# Editing a minibinder against an octanoyltransferase

A lone tyrosine stands among the largely hydrophobic strands of our target site. It belongs to the BPL/LPL catalytic domain of the octanoyltransferase from Corynebacterium aurimucosum. Every structure and outcome here is computed, and nothing rests on a binding measurement.

The target: GTQGDVILVVEHPNVYTAGKRTQPEDMPDNGLPVIDVDRGGRITWHGEGQLVVYPIIKLAEPVDVVDYVRRLEEAIIQAVRELGVSTAGRIDGRSGVWVPSTTQAADPAAPKRDRKLGALGIRVTRGVTMHGLALNCTNTLEYYEHIVACGIDDADVSTLSLELGREVTMEEAEAPLLDALLKALSGEL

The starting binder, 67 residues long: VLKFKPIPFPADARARFRGWRRRARVADFRPEGSPAEQLRYLQRLQRLAVLRVLGEGPEDLIAAAAQ

Backbone model:
Amino acid sequence: GTQGDVILVVEHPNVYTAGKRTQPEDMPDNGLPVIDVDRGGRITWHGEGQLVVYPIIKLAEPVDVVDYVRRLEEAIIQAVRELGVSTAGRIDGRSGVWVPSTTQAADPAAPKRDRKLGALGIRVTRGVTMHGLALNCTNTLEYYEHIVACGIDDADVSTLSLELGREVTMEEAEAPLLDALLKALSGEL
Amino acid sequence: VLKFKPIPFPADARARFRGWRRRARVADFRPEGSPAEQLRYLQRLQRLAVLRVLGEGPEDLIAAAAQ
Repeated sequence: GTQGDVILVVEHPNVYTAGKRTQPEDMPDNGLPVIDVDRGGRITWHGEGQLVVYPIIKLAEPVDVVDYVRRLEEAIIQAVRELGVSTAGRIDGRSGVWVPSTTQAADPAAPKRDRKLGALGIRVTRGVTMHGLALNCTNTLEYYEHIVACGIDDADVSTLSLELGREVTMEEAEAPLLDALLKALSGEL
Repeated sequence: VLKFKPIPFPADARARFRGWRRRARVADFRPEGSPAEQLRYLQRLQRLAVLRVLGEGPEDLIAAAAQ
């Protein structure tokens, strides 16, 4: 188009968002409001200290949404590994970027099971992407306890701060994540 | 409170990226209202950004999304 692609770097106030596939059993049990949104996927939470990135990018034809999502995953993996979470990766059959149960987090308060650091949810409209990714940095995990995201109730969530045993702010994570996104999204999309 | 900044992603973005990113941090825009109203603003901003990528939208996304 006549305007270049753009990446929105976002920090949300405390909010639950329900994607188009959200089921009644996904809804929070704490009575807090849930806002319907036009992305795919199910319910999630956003709040202070969570680094959210929404790339608004025209994809090359034919549109390959799976490839785009894999590139977003690669960017998160590269960034969190650079920050020190060396075992971060994918889990077959599960969306997002994970730390496996075989890795012991530096903070003993962290969950011990497979635990998600980064979540993905997108929409493509007229070949242009919307929404994107969320990476847990200093945010609370409290609000995740009240929802069942994507039917994965036997796994946990974690943050960069818990995994590394120190405060890792979204400001600290931003540069490595954006650099990794530029690399992952460079070339024909 | 919703905070955000738009970062251009053209082929030469890396050279201008550091400079623009620094300036955007200083002038972050934060819409008013409830969390729901702030989210609706963000959804409108994204839709306008899609149009701008397609050559159809306004130049000032922040101002247009506030309308």

The binder's first strand pairs with the target strand running through Ile7, Val9 and Glu11, while its first helix crosses that tyrosine, Tyr54. Each candidate is made from the best design so far, the parent, and compared with it.

## R52Q

Would R52Q be expected to raise or lower binding? Neither; it likely stays about the same. The binder's first-helix Arg52 rests against target Gln3, whereas glutamine finds no lasting partner, so this contact seems dispensable. We keep the parent.

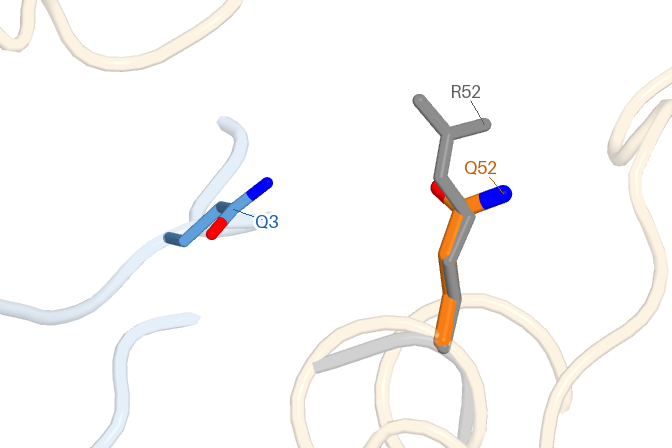
R52Q beside target Gln3, with the old side chain gray, the new one orange and the target blue. Each close-up shows one of several predicted models, with close polar atoms joined by dashes; only those that persist from model to model count as bonds in the text.

## F4Y, R25A and R52F

Do F4Y, R25A and R52F together hurt or help? They hurt predicted binding. Binder Tyr4 retains the contact with target Val10, and Phe52 trades target Gln3 for Gly4. Ala25, in the second strand, gives up a salt bridge to target Glu174, a plausible cost that we cannot separate from the other edits.

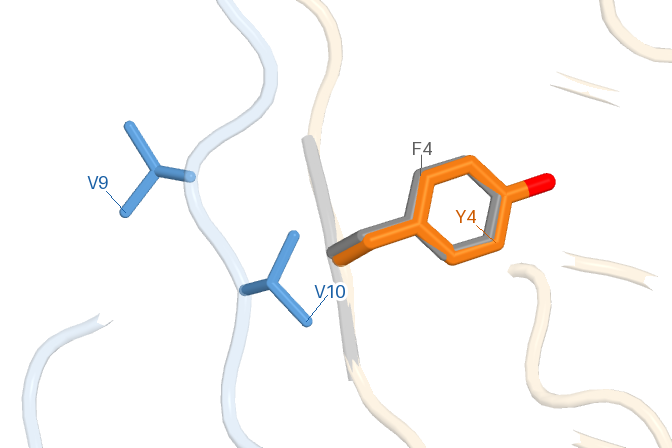
F4Y with target Val9 and Val10.

## P35I and Q46F

True or false: P35I with Q46F strengthens binding? False; modelled binding is far weaker. In the first helix, Ile35 reaches target Pro13 and Val15, and Phe46 nestles among target Leu8, Tyr54, Ile56 and Met130. But the ring cannot make glutamine's hydrogen bond to the backbone of target His131, which may outweigh the added packing.

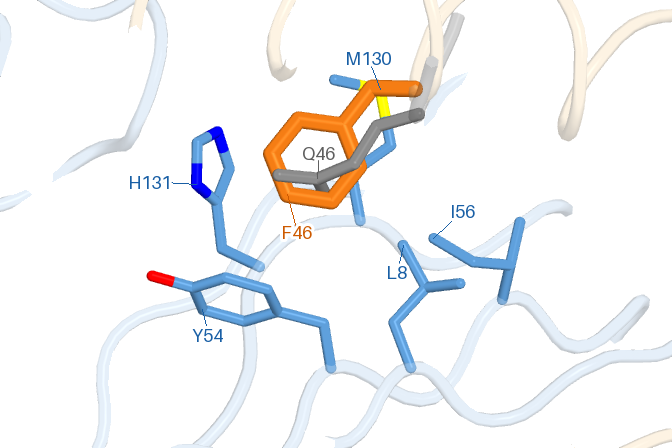
Q46F among target Leu8, Tyr54, Ile56, Met130 and His131.

## L51T and R52H

Is it true that L51T with R52H would boost affinity? No, predicted affinity goes down. On the first helix, Thr51 loses a glancing contact with target Arg126, while His52 stays against target Gln3 and hydrogen-bonds to the Thr2 backbone. These local changes leave the decline unexplained.

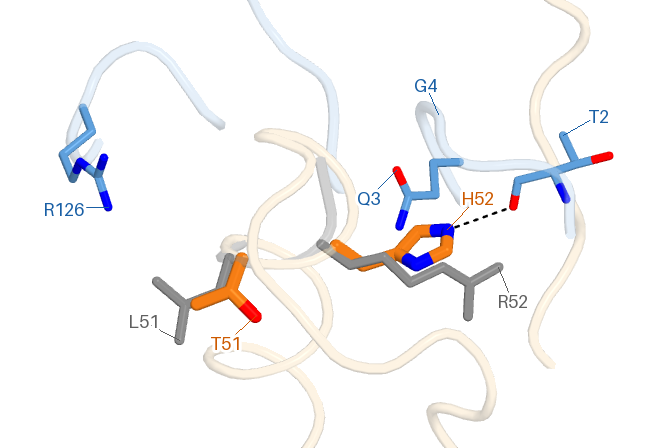
R52H and L51T with target Thr2, Gln3, Gly4 and Arg126.

## F17Y and D28E

What do F17Y and D28E do to the interaction? They are predicted to tighten it, and both enter the new parent. The binder's loop residue Phe17 only grazes target Leu182, whereas tyrosine lies against Leu182 and Lys183. Position 28, in the second strand, has no stable target contact either way. This candidate alone cannot apportion the credit.

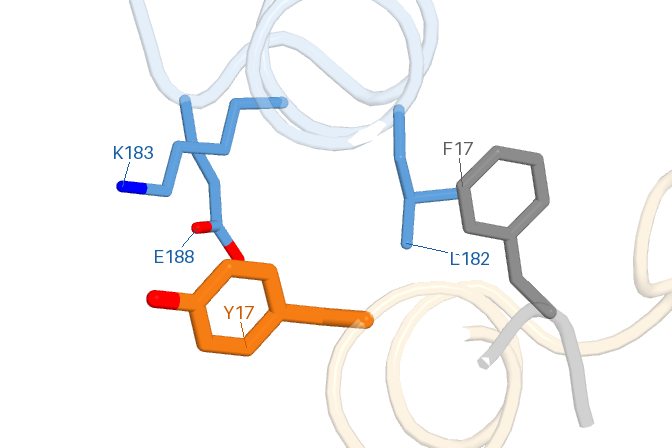
F17Y near target Leu182 and Lys183, with the old binder laid onto the new pose.

## K3H and I7R

Is the candidate with K3H and I7R a tighter or looser binder? Far looser, by prediction. In the first strand, His3 still hydrogen-bonds to target Glu11 but loses the backbone pairing and salt bridge. Arg7 abandons target Ile7 for salt bridges with Glu171 and Glu174, and the pose shifts. New charge pairs seem poor compensation for lost strand pairing.

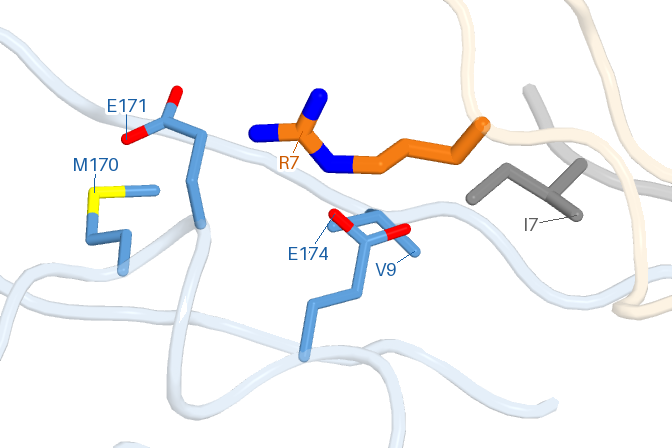
I7R with target Val9, Glu171 and Glu174, the old binder overlaid on the new pose.

## A66Q

Should we expect A66Q to raise or lower binding? Neither, most likely. This second-helix position has no persistent contact with the target as alanine or glutamine, which fits the result. The parent stays.

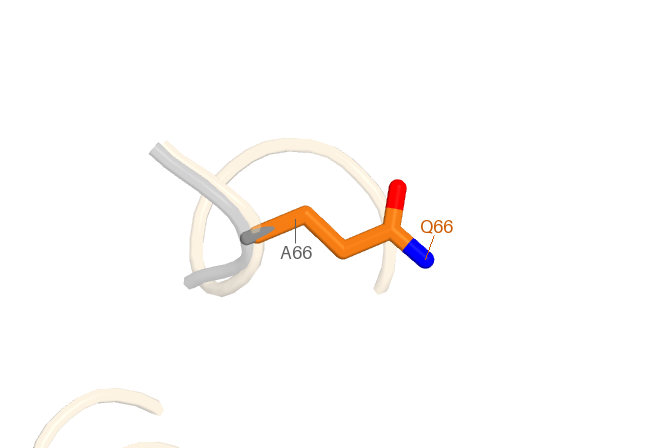
A66Q, with no target residue near enough to draw.

## L42I and Q46L

Does pairing L42I with Q46L hurt or help? It hurts computed binding. Binder position 42 moves from target Tyr54 to His12. Leu46 touches target Leu8, Tyr54 and Met130 but, like phenylalanine, forfeits the hydrogen bond to His131. That suggests glutamine's amide matters, though neither replacement comes alone.

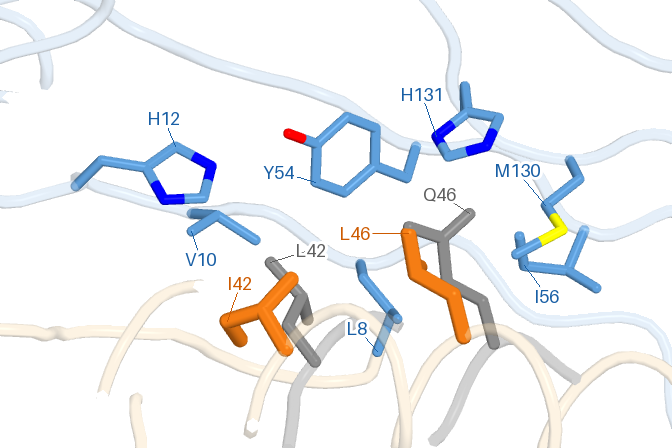
Q46L and L42I with target Leu8, His12, Tyr54, Met130 and His131.

## F9H

True or false: F9H strengthens binding? False; binding is predicted to weaken. Just beyond the first strand, binder Phe9 pairs its backbone with target Asp5 and sets its ring among target Ile7, Ile57, Leu182 and Leu185. Histidine merely brushes target Gln3, and the pose changes. The smaller, more polar ring probably suits this greasy patch poorly.

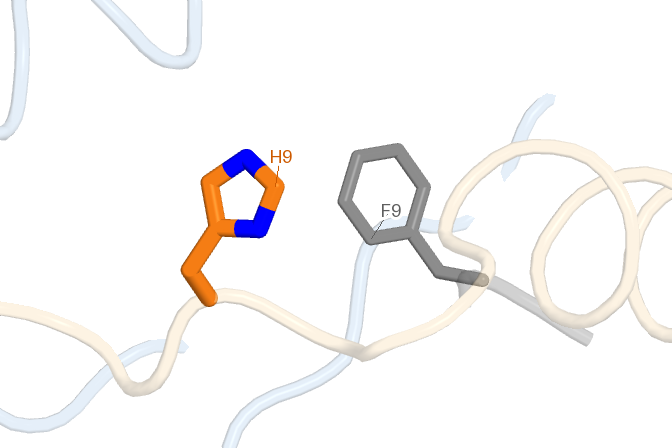
F9H, with the old binder overlaid on the new pose and no target residue close enough to show.

## K3W, Y17D and Q38T

Would K3W, Y17D and Q38T boost affinity? No, computed affinity falls steeply. The pose shifts, with binder Trp3 leaving target Glu11 for Gly4 and Val6. Asp17 scarcely reaches target Leu182, although Thr38, in the first helix, settles against target Pro13. Disrupted strand pairing and lost loop packing could both contribute.

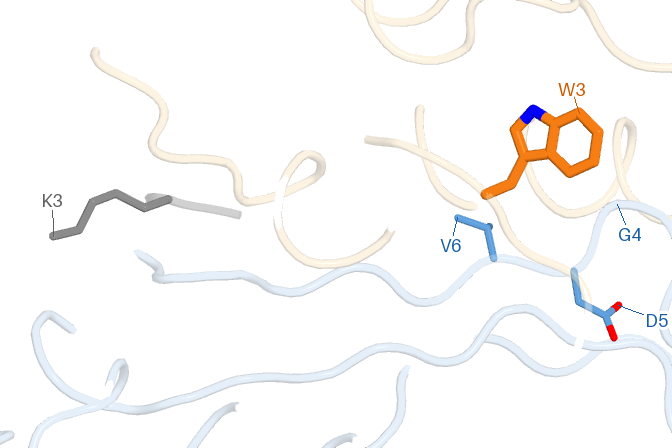
K3W near target Gly4, Asp5 and Val6, the old binder superimposed on the new pose.

## K5V

What does K5V do to the interaction? It loosens it, in the model. Binder Lys5 pairs with the backbone of target Val9 and forms a salt bridge to Glu174. Valine pairs with target Ile7 instead, and binder Lys3 moves to Val9: the strand slips by two residues. The charge at position 5 may help hold the register.

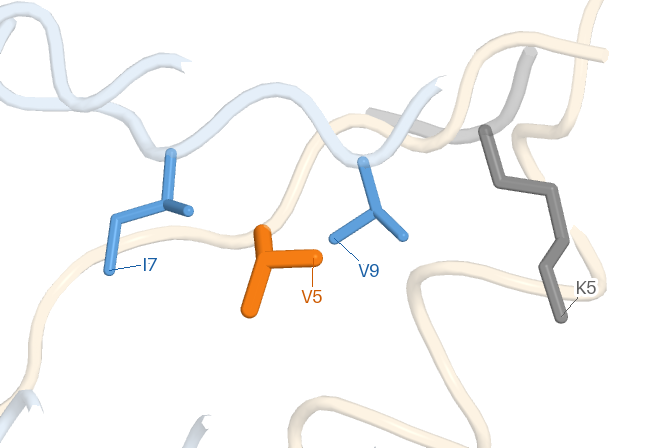
K5V with target Ile7 and Val9, the old binder laid onto the new pose.

## Y17F

Does Y17F make a tighter or looser binder? Slightly tighter, by prediction, so it becomes the parent. Binder Phe17 keeps target Leu182 and releases Lys183. Only D28E now distinguishes this design from the start, so the earlier gain appears to belong to that edit, though its contacts do not say why.

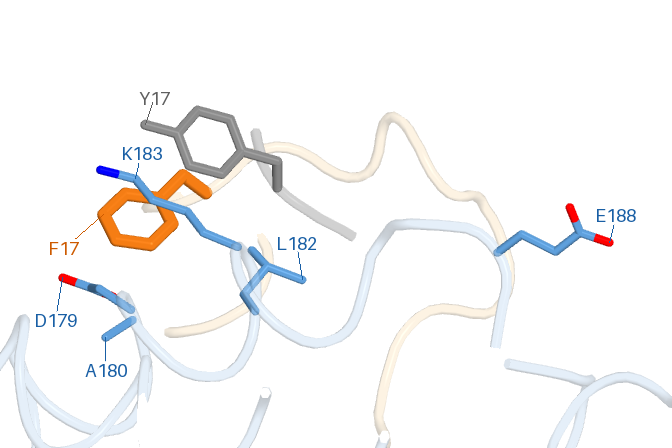
Y17F near target Asp179, Leu182 and Lys183.

## P8V and F17Y

Would P8V with F17Y be expected to raise or lower binding? Neither; it likely stays level, and we retain the parent. In the first strand, Val8 meets target Val6 more fully than proline does, and Tyr17 adds a hydrogen bond to target Asp5. Losses elsewhere, including binder Phe9's contact with target Leu182, may offset these gains.

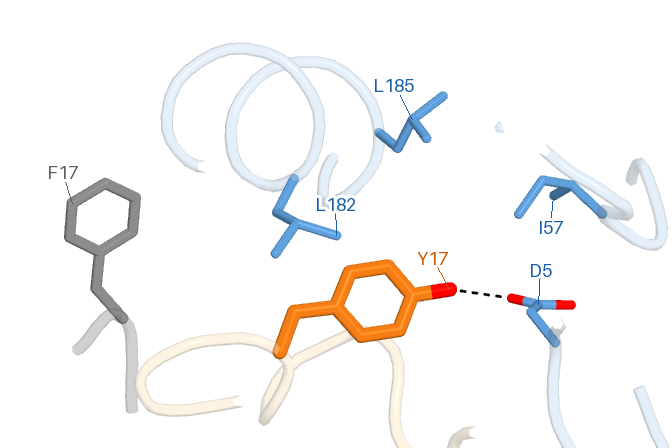
F17Y with target Asp5, Ile57, Leu182 and Leu185, the old binder overlaid on the new pose.

## P6I, P8V and F17Y

Do P6I, P8V and F17Y hurt or help? They help predicted binding, and all three carry forward. Binder Ile6 presses against target Leu8, which proline only skims. Val8 makes little contact, while Tyr17 hydrogen-bonds to target Asp5 and lies against Leu182 and Leu185.

Only P6I separates this candidate from the previous one, so it earns the credit in this setting. Isoleucine favors strand geometry and offers more hydrophobic surface, and either could explain the gain.

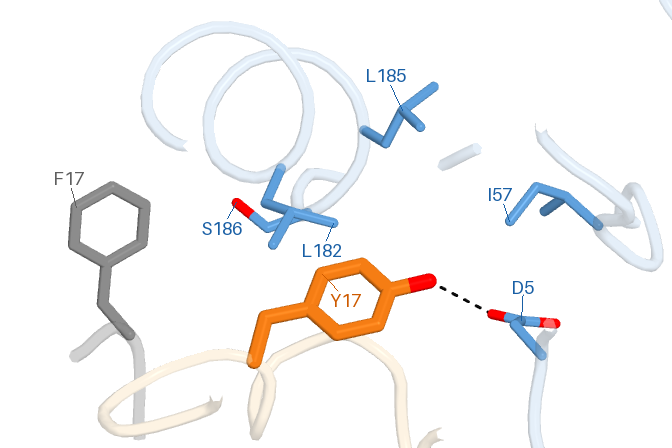
F17Y with target Asp5, Leu182, Leu185 and Ser186, the old binder superimposed on the new pose.

## I7W and R47W

True or false: I7W with R47W strengthens binding? False; modelled binding weakens. Binder Trp7 preserves backbone pairing with target Ile7 and reaches Leu178. Trp47, in the first helix, touches target Arg123, Thr125 and Met130, but replaces the salt bridge to Asp38 with a hydrogen bond. Lost charge or added bulk may be responsible.

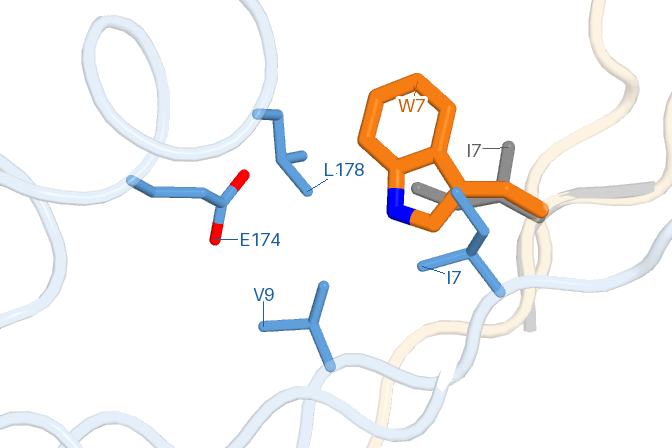
I7W among target Ile7, Val9, Glu174 and Leu178.

## K3I, Y17I and L54K

Is it true that K3I, Y17I and L54K would boost affinity? No, predicted affinity drops. Binder Ile3 keeps its backbone pairing with target Glu11 but loses the salt bridge, and Ile17 disengages. Lys54, in the first helix, puts positive charge beside target Arg126, whose salt bridge to binder Glu56 disappears. Any of these could be costly.

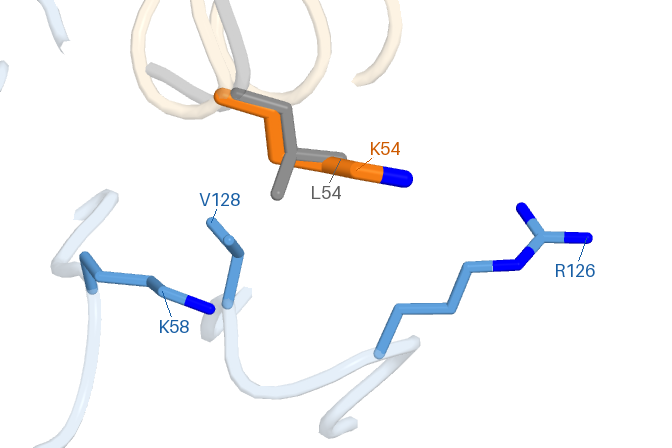
L54K beside target Lys58, Arg126 and Val128.

## Q43K and L51H

What do Q43K and L51H do to the interaction? They are expected to loosen it slightly. The binder's first-helix Gln43 touches target Val37 and hydrogen-bonds to the Asp38 backbone, and lysine surrenders both contacts. His51, like leucine, hardly meets target Arg126, so position 43 is the likelier, though unproven, cause.

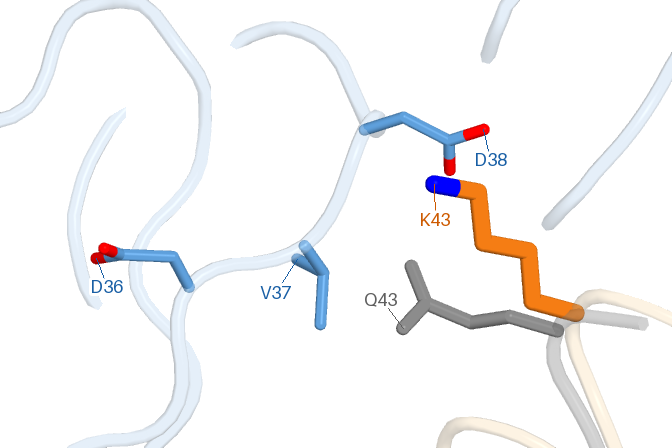
Q43K near target Asp36, Val37 and Asp38.

## What does this target want?

The best design overall carries P6I, P8V, F17Y and D28E. It is predicted to bind far better than the start, with a confidently modelled interface.

Its sequence: VLKFKIIVFPADARARYRGWRRRARVAEFRPEGSPAEQLRYLQRLQRLAVLRVLGEGPEDLIAAAAQ

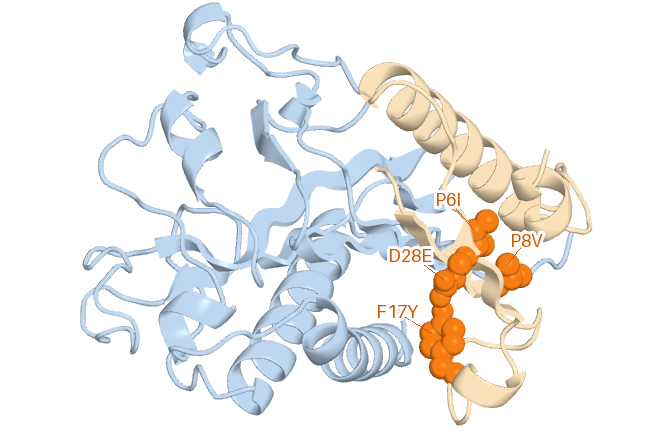
The final complex, with the target pale blue, the binder pale orange and side chains that differ from the start as orange spheres.

The predictions favor a binder strand paired in register with target Ile7, Val9 and Glu11. Along it, they favor lysines at 3 and 5 for target Glu11 and Glu174, and isoleucines at 6 and 7, the former against target Leu8. Beyond it, binder Phe9 supplies a hydrophobic ring for target Ile7 and Leu182, and either phenylalanine or tyrosine serves at 17. Glutamate is favored at 28, without a contact to explain it.

On the binder's helix, the favored arrangement keeps Leu42 against target Tyr54, glutamines at 43 and 46 to hydrogen-bond with the target backbone, Arg47 for target Asp38, and an uncharged Leu54 beside target Arg126. This advice is less certain because it rests on combined edits.

The predictions discourage shifting the strand, making position 9 polar, crowding like charges, and trading well-placed polar contacts for hydrophobic bulk.